A methionine on one helix of the target, a bacterial polyketide cyclase, lies at the center of the site studied here, and all three CDR loops of a 120-residue nanobody converge on it. The structures and binding effects described below, however reasonable they appear, are computed and have not been measured.

Target sequence: MSIKVAITVKDSLEHVWECWTQPDHIKEWYHAADTWYVPSAESDFKEGGAFKTRMAAMDKSGAFDFAGTFTSIVKHERIAFTLDDGRKVLVKFEEDEDGINITEEFDAAPGQAPDAQQMGWQLILRSFKSYVEN

Starting nanobody: QVQLQESGGGLVQAGGSLRLSCAASGSLDGYVAVGWYRQAPGKEREQVAGITSRGDLMYADSVKGRFTISRDNDTVYLQMNSLKPEDTAVYYCAAFKEIKGKPGPLNVYWGQGTQVTVSS

Here is the predicted structure of the unmutated complex.
Amino acid sequence: MSIKVAITVKDSLEHVWECWTQPDHIKEWYHAADTWYVPSAESDFKEGGAFKTRMAAMDKSGAFDFAGTFTSIVKHERIAFTLDDGRKVLVKFEEDEDGINITEEFDAAPGQAPDAQQMGWQLILRSFKSYVEN
Amino acid sequence: QVQLQESGGGLVQAGGSLRLSCAASGSLDGYVAVGWYRQAPGKEREQVAGITSRGDLMYADSVKGRFTISRDNDTVYLQMNSLKPEDTAVYYCAAFKEIKGKPGPLNVYWGQGTQVTVSS
């Protein structure tokens, strides 16, 4: 079962792609809420390369590694990866009159409500939009 | 666990307006997002509108320009203008909360729903 989220970012494709893919940028936006931050992000940005984004709670109640392996990269168009737990993710970038449309389609994790998963990924996309546009 | 109660549904002619309210039994402080969802018979439940704890607004494409979500403390509103028969559905309020110690998973809490029927 897959879940889809989407957002439109009003900036150039080149800047959106840079902000999405570069670890120094990822550290600033990759959180669903301001109660979390990213102490480190690493990415070997090529097909077969590994990435790891470490997320930590501000109150020190927990930390989590969002990690996986890139399976396909087409510059300015799409990024696919497989998470360490086996879930597949596809990210697409499409430019139109309104800006850059970003869609994410991902395998649902078992044991959680689909609408709650969708909201969590949507909040991260909202963080990205705010970061890029401000 | 917060309890949510929707009100303001009903029968309205196409082109008309309705204002939905969602009252929380407790504080919505600490919830990362609240929103409105709808489900028409035989269809999947879909997001209509949402508002984050920071005040960012989200709308489905089908309602942009016609619906407005707002929040006043522990009450969430949905102003629905220029209603169409396609907007006929049960409307649900939802609130989303982080699970302590986990960065991605959320708990979701649903209201009981309120029927909106738009006649042509």

Numbering is sequential along each chain and follows no antibody scheme. At the start, that methionine, Met119, meets binder Ala33, Met58, Phe96 and Leu106. CDR2 reaches target Arg126, the framework meets target Asp115, and CDR3 extends over the loops and strands around target Trp36. Each design modifies the best one so far, called the incumbent.

The first design combines Arg54 to Gly in CDR2 with Phe96 to Tyr and Gly101 to Lys in CDR3, and is predicted to be strongly deleterious. In the incumbent, Phe96 rests against target Ala116 and Met119, while the other two residues only graze the target. The variant cannot be placed reliably, so no single substitution can be blamed, and none is kept.

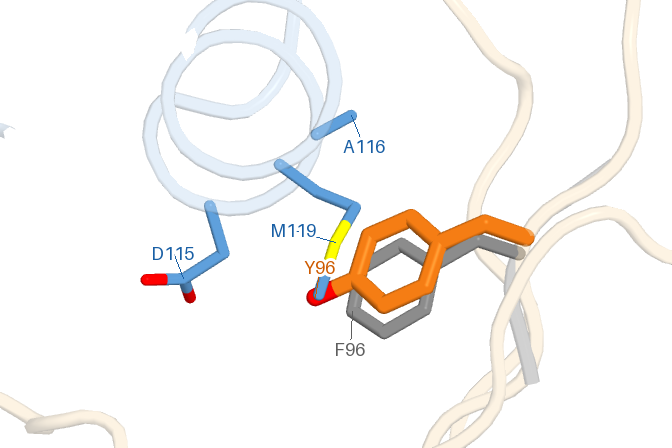
Phe96 to Tyr, with the old side chain in gray, the new one in orange, and target Asp115, Ala116 and Met119 in blue. In every panel, a dashed line is a polar contact in that particular model; the discussion ignores those that don't recur across predictions.

Met58 to Tyr, in CDR2, is predicted to diminish binding. The methionine lies against target Met119 and Arg126, whereas the tyrosine only brushes Gln122 and Arg126. A flexible chain probably follows this helical surface better than a rigid ring. A new hydrogen bond from the binder's Leu57 backbone to target Arg126 does not compensate, and Met58 stays.

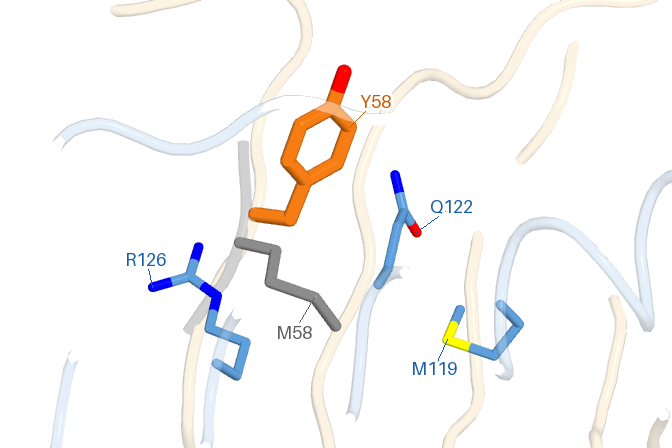
Met58 to Tyr, beside target Met119, Gln122 and Arg126.

Phe96 to Val, made alone, is predicted to destabilize the complex severely. The incumbent's ring covers target Ala116 and Met119, and without it no credible binding arrangement emerges. Valine is also hydrophobic, which suggests that the size and shape of phenylalanine matter here.

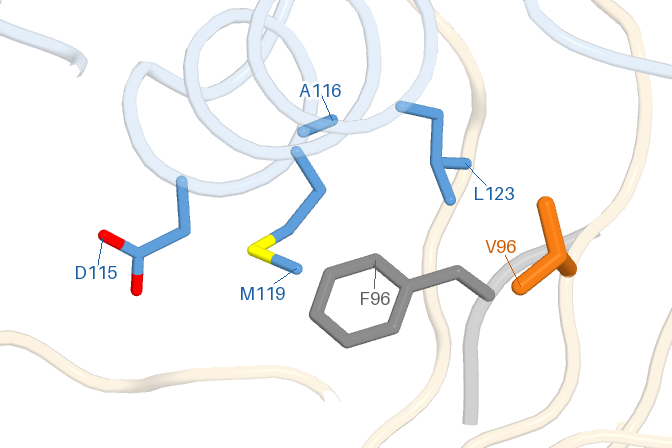
Phe96 to Val, with target Asp115, Ala116, Met119 and Leu123.

The design carrying Pro103 to Ile, in CDR3, is inferior by the score and is set aside. Both side chains sit against target Trp36, Met55 and Phe64, so the contacts do not explain the difference. Proline may help by restricting the backbone to a shape that suits this hydrophobic patch.

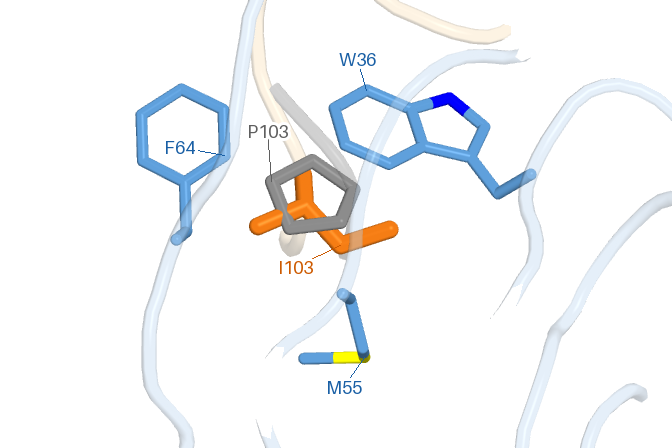
Pro103 to Ile, with target Trp36, Met55 and Phe64.

Val108 to Leu, late in CDR3, is predicted to be beneficial. Valine touches target Ala116, and the longer leucine reaches Asp115 as well. The added reach may account for the gain, although the contacts are mixed: binder Arg45 loses its salt bridge to target Asp115, and binder Leu106 loses contact with target Gly120. This design becomes the incumbent.

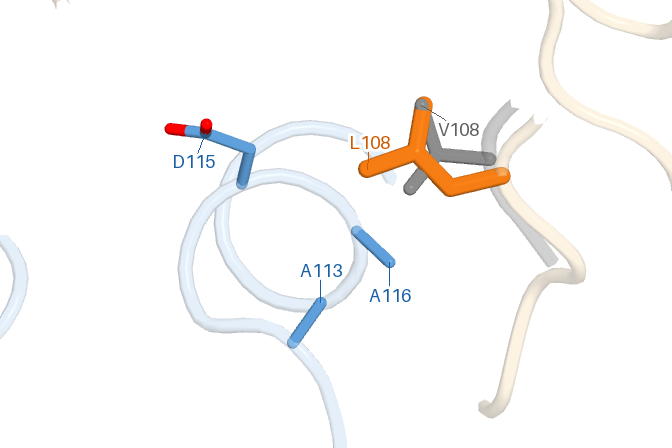
Val108 to Leu, near target Ala113, Asp115 and Ala116.

In CDR2, Asp56 to Tyr is predicted to destabilize the complex. Tyrosine still leans on target Arg126 but cannot form the aspartate's salt bridge. Binder Met58 also loses contact with that arginine, while binder Arg54 gains a salt bridge to target Asp34. The bulky ring may disturb the fit around Arg126, so the lost charge need not be the cause. The incumbent stands.

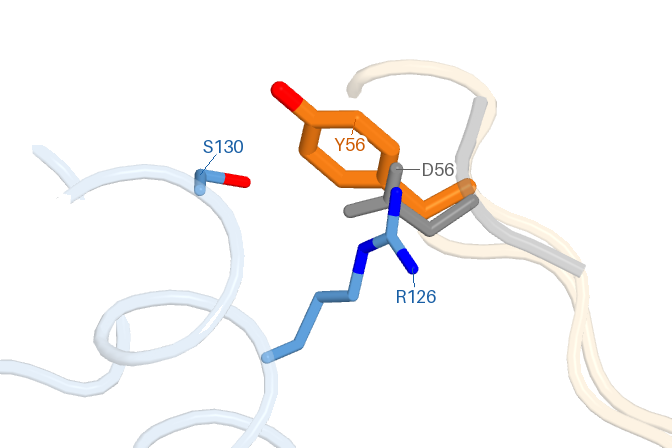
Asp56 to Tyr, beside target Arg126 and Ser130.

Pro105 to Arg, in CDR3, is predicted to boost binding. Proline simply rests on target Gln112, whereas arginine keeps that contact and adds a hydrogen bond, a plausible source of the gain. Nearby, binder Pro103 trades target Phe64 for Ala56, Ala57 and Gly62, suggesting that the loop settles differently. Arg105 joins Leu108 in the incumbent.

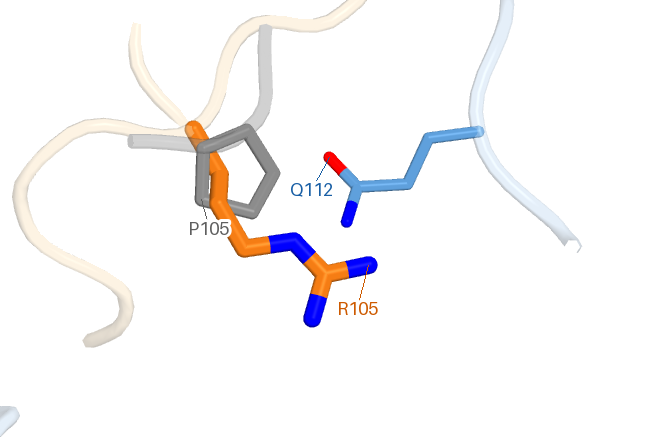
Pro105 to Arg, with target Gln112.

The next design combines Asp56 to Gly, Lys97 to Arg and Leu108 to Val, and is superior by the score. Gly56 gives up the salt bridge and scarcely meets target Arg126, but the neighboring Leu57 backbone gains a hydrogen bond to it. Position 108 returns to its starting residue and shifts from target Asp115 to Ala116, and binder Arg45 recovers its salt bridge to Asp115. CDR3 residue 97 makes no lasting target contact in either form. The individual contributions cannot be separated, and all three substitutions are carried forward with Arg105.

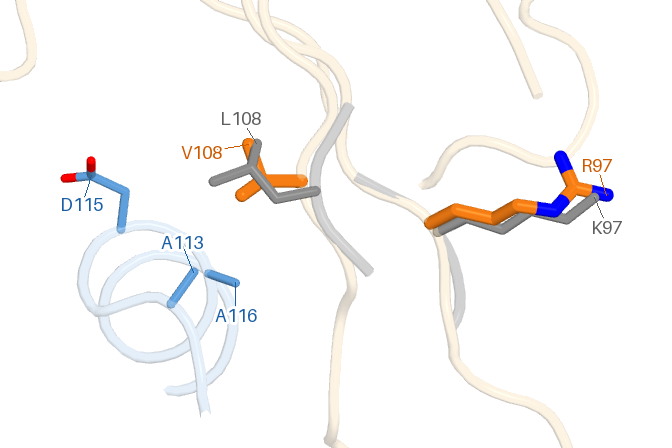
Leu108 to Val and Lys97 to Arg, with target Ala113, Asp115 and Ala116.

Together, Phe96 to Gly, Glu98 to Pro and Pro103 to Ile are predicted to diminish binding sharply. In the incumbent, these CDR3 residues supply the ring on target Ala116 and Met119, hydrogen bonds to Thr35 and Trp36, and a broad contact around Trp36 and Met55. The variant has no dependable placement and is dropped. The result agrees with the earlier single substitutions at 96 and 103, but leaves the cost of Pro98 unknown.

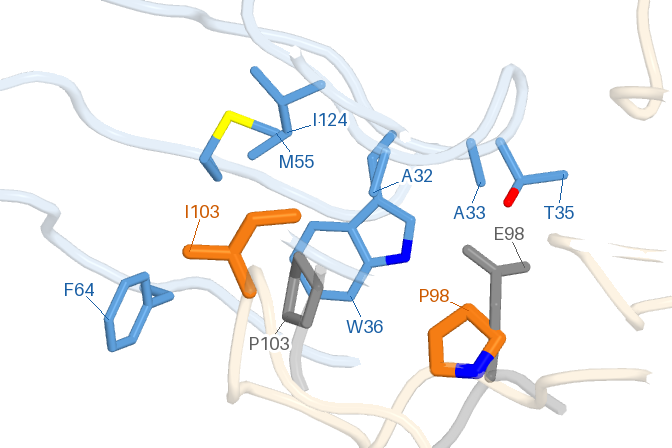
Pro103 to Ile and Glu98 to Pro, among target residues including Thr35, Trp36, Met55 and Phe64.

A design with Val32 to Tyr, Leu57 to Met and Phe96 to Leu is far inferior by the score. In the incumbent, Val32 of CDR1 touches target Leu123, and Leu57 bonds to target Arg126 through its backbone. Crowding at 32 or loss of the ring at 96 could be responsible, but the variant's position on the target is too uncertain to tell. None of the three is retained.

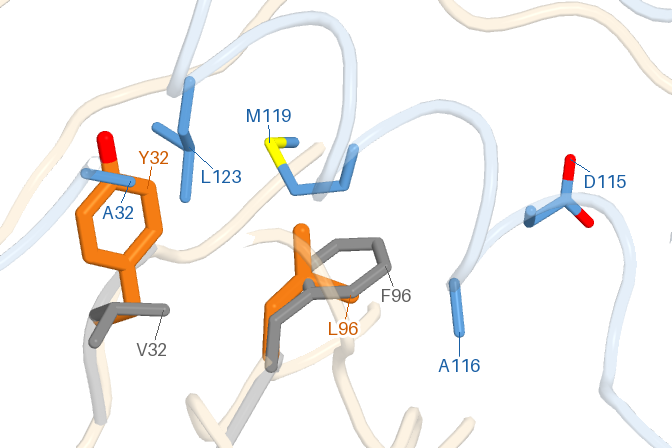
Val32 to Tyr and Phe96 to Leu, overlaid on the incumbent's pose, with target Ala32, Asp115, Ala116, Met119 and Leu123.

Arg54 to His is predicted to be neutral. The arginine's salt bridge to target Asp34 gives way to a glancing contact, and binder Thr52 parts from target Leu123. That salt bridge therefore seems to contribute little, as is common for charge pairs exposed to water. The incumbent keeps Arg54.

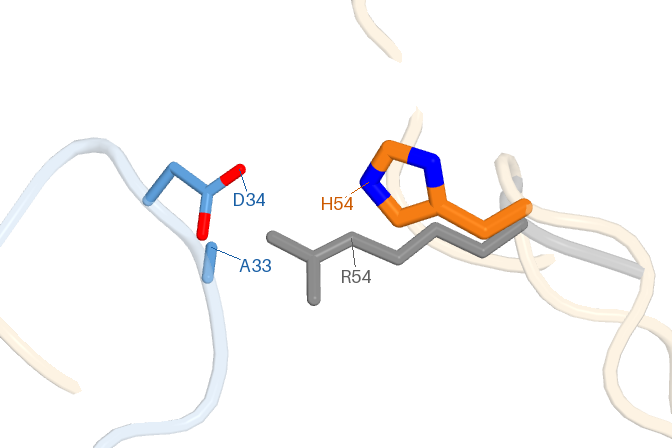
Arg54 to His, beside target Ala33 and Asp34.

Combining Val32 to Asp, Phe96 to Val and Pro103 to Tyr is predicted to be highly deleterious. No trustworthy complex is obtained, and the design is discarded. Val96 has already had a similar effect alone and may be sufficient here. A charge beside the hydrophobic target Leu123, or a large ring where proline meets Trp36 and Met55, could add to the penalty.

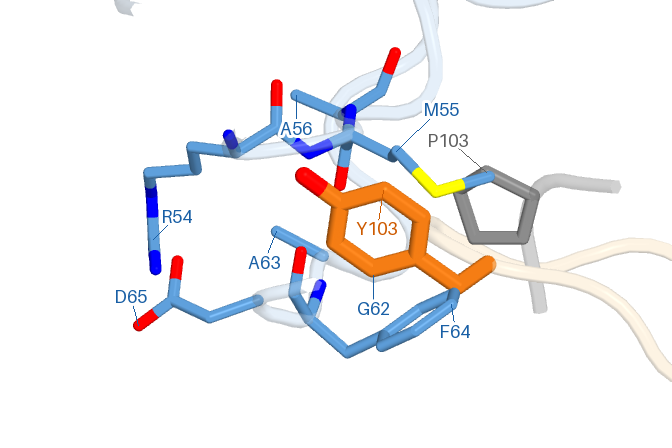
Pro103 to Tyr, overlaid on the incumbent's pose, with target residues including Met55, Ala56, Gly62, Ala63 and Phe64.

Gly101 to Ile, in CDR3, is predicted to destabilize the complex greatly. The glycine backbone forms a hydrogen bond with target Ser61, which isoleucine only skims. The disturbance spreads along the loop, as binder Lys100 loses Ser61 and binder Pro103 exchanges target Ala56 and Ala57 for Phe64. Glycine, which is kept, probably allows a close approach or a backbone turn that a side chain hinders.

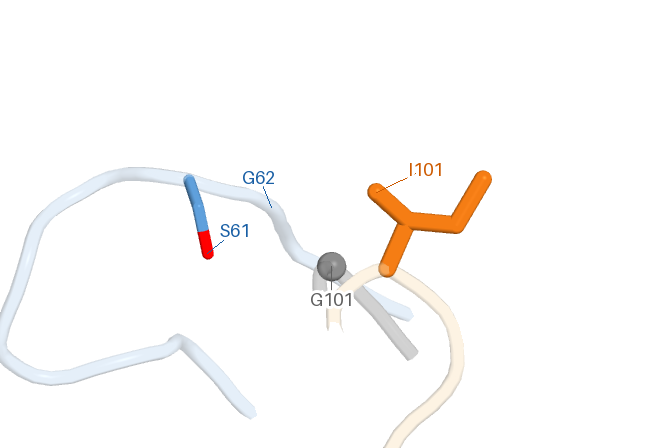
Gly101 to Ile, with target Ser61 and Gly62.

The combination of Arg54 to Asp, Gly101 to Ala and Pro103 to Ala is much inferior by the score. The salt bridge to target Asp34 and the hydrogen bond to target Ser61 both disappear, and Ala103 meets only Trp36 and Phe64. Binder Lys100 again loses Ser61, and binder Thr52 moves from target Leu123 to Arg126. Even a methyl group may be too much at 101, though this design does not isolate it. The incumbent is unchanged.

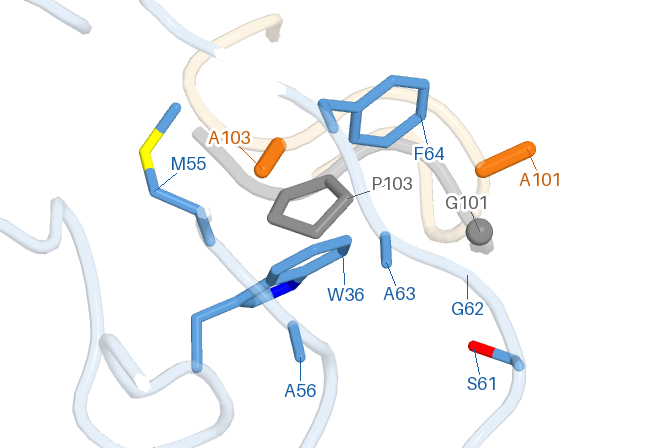
Pro103 to Ala and Gly101 to Ala, among target residues including Trp36, Met55, Ser61 and Phe64.

Gly104 to Phe, also in CDR3, is predicted to be deleterious and is not adopted. Glycine lightly touches target Trp36, Met55 and Gly120, while phenylalanine settles against Tyr30, Met55 and Ile124. However, binder Pro103 leaves target Ala56, Ala57 and Gly62 for Phe64. The ring appears to make its hydrophobic contacts at the expense of the surrounding loop's fit.

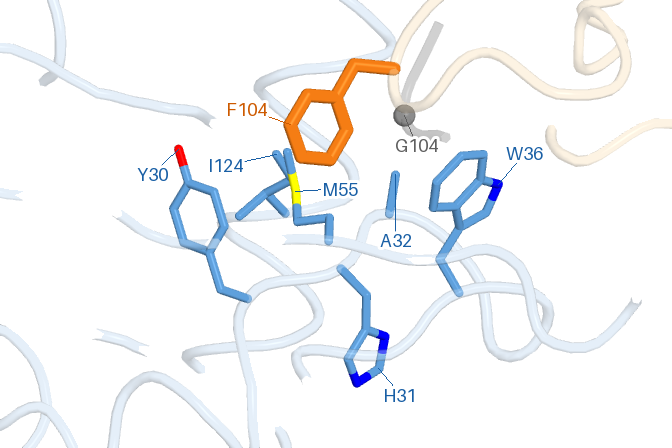
Gly104 to Phe, among target residues including Tyr30, Trp36, Met55 and Ile124.

Gly101 to Tyr is predicted to diminish binding by a wide margin. As with isoleucine, the backbone hydrogen bond to target Ser61 is replaced by a faint contact. Binder Lys100 loses both Ser61 and its salt bridge to target Asp59, and binder Pro103 loses target Met55. Aliphatic and aromatic replacements thus fare alike, supporting the inference that this position suits a residue without a side chain.

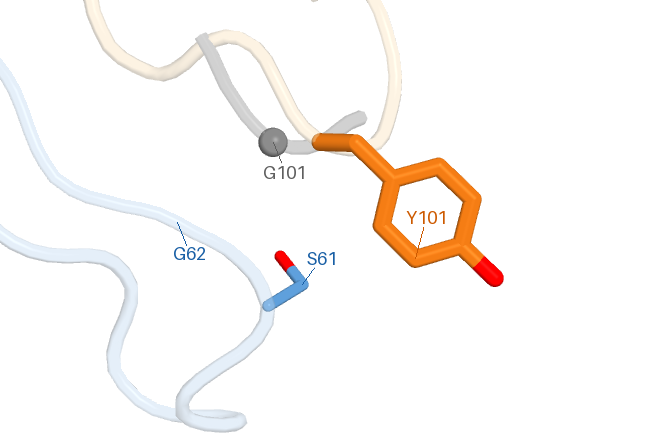
Gly101 to Tyr, with target Ser61 and Gly62.

The best design overall differs from the start by Asp56 to Gly, Lys97 to Arg and Pro105 to Arg, with position 108 back at valine. It is far superior to the starting nanobody by the score, and its interface is predicted with confidence.

Final nanobody: QVQLQESGGGLVQAGGSLRLSCAASGSLDGYVAVGWYRQAPGKEREQVAGITSRGGLMYADSVKGRFTISRDNDTVYLQMNSLKPEDTAVYYCAAFREIKGKPGRLNVYWGQGTQVTVSS

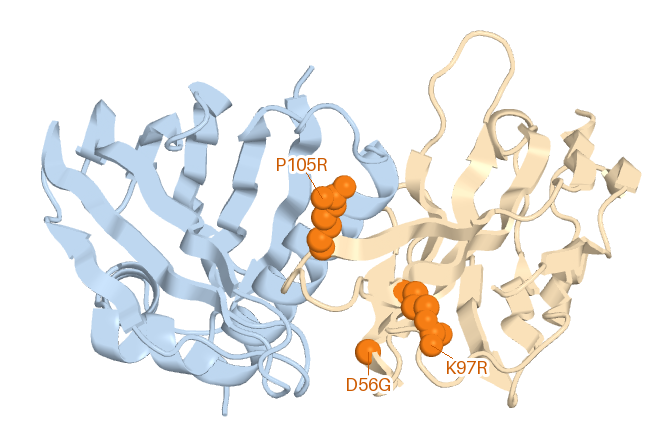
The whole final complex, with the target in pale blue, the binder in pale orange and the side chains that differ from the start as orange spheres.

The predictions favor a binder that covers the target's helical Ala116, Met119 and Leu123 with hydrophobic side chains. Phenylalanine at 96 and a flexible methionine at 58 have the most direct support, and binder Val32, Ala33, Leu106 and a valine or leucine at 108 complete the surface. Against the neighboring target loops and strands, they favor glycine at 101 for its backbone bond to Ser61, proline at 103 on Trp36 and Met55, glycine at 104, and arginine at 105 for its hydrogen bond to Gln112. The modelled interface also pairs binder Arg45 with target Asp115 and binder Glu98 with target Thr35 and Trp36, whereas salt bridges from binder positions 54 and 56 appear dispensable. The predictions disfavor removing the ring at 96, adding a side chain at 101, replacing the proline at 103, and placing bulky aromatic residues at 56, 58 or 104.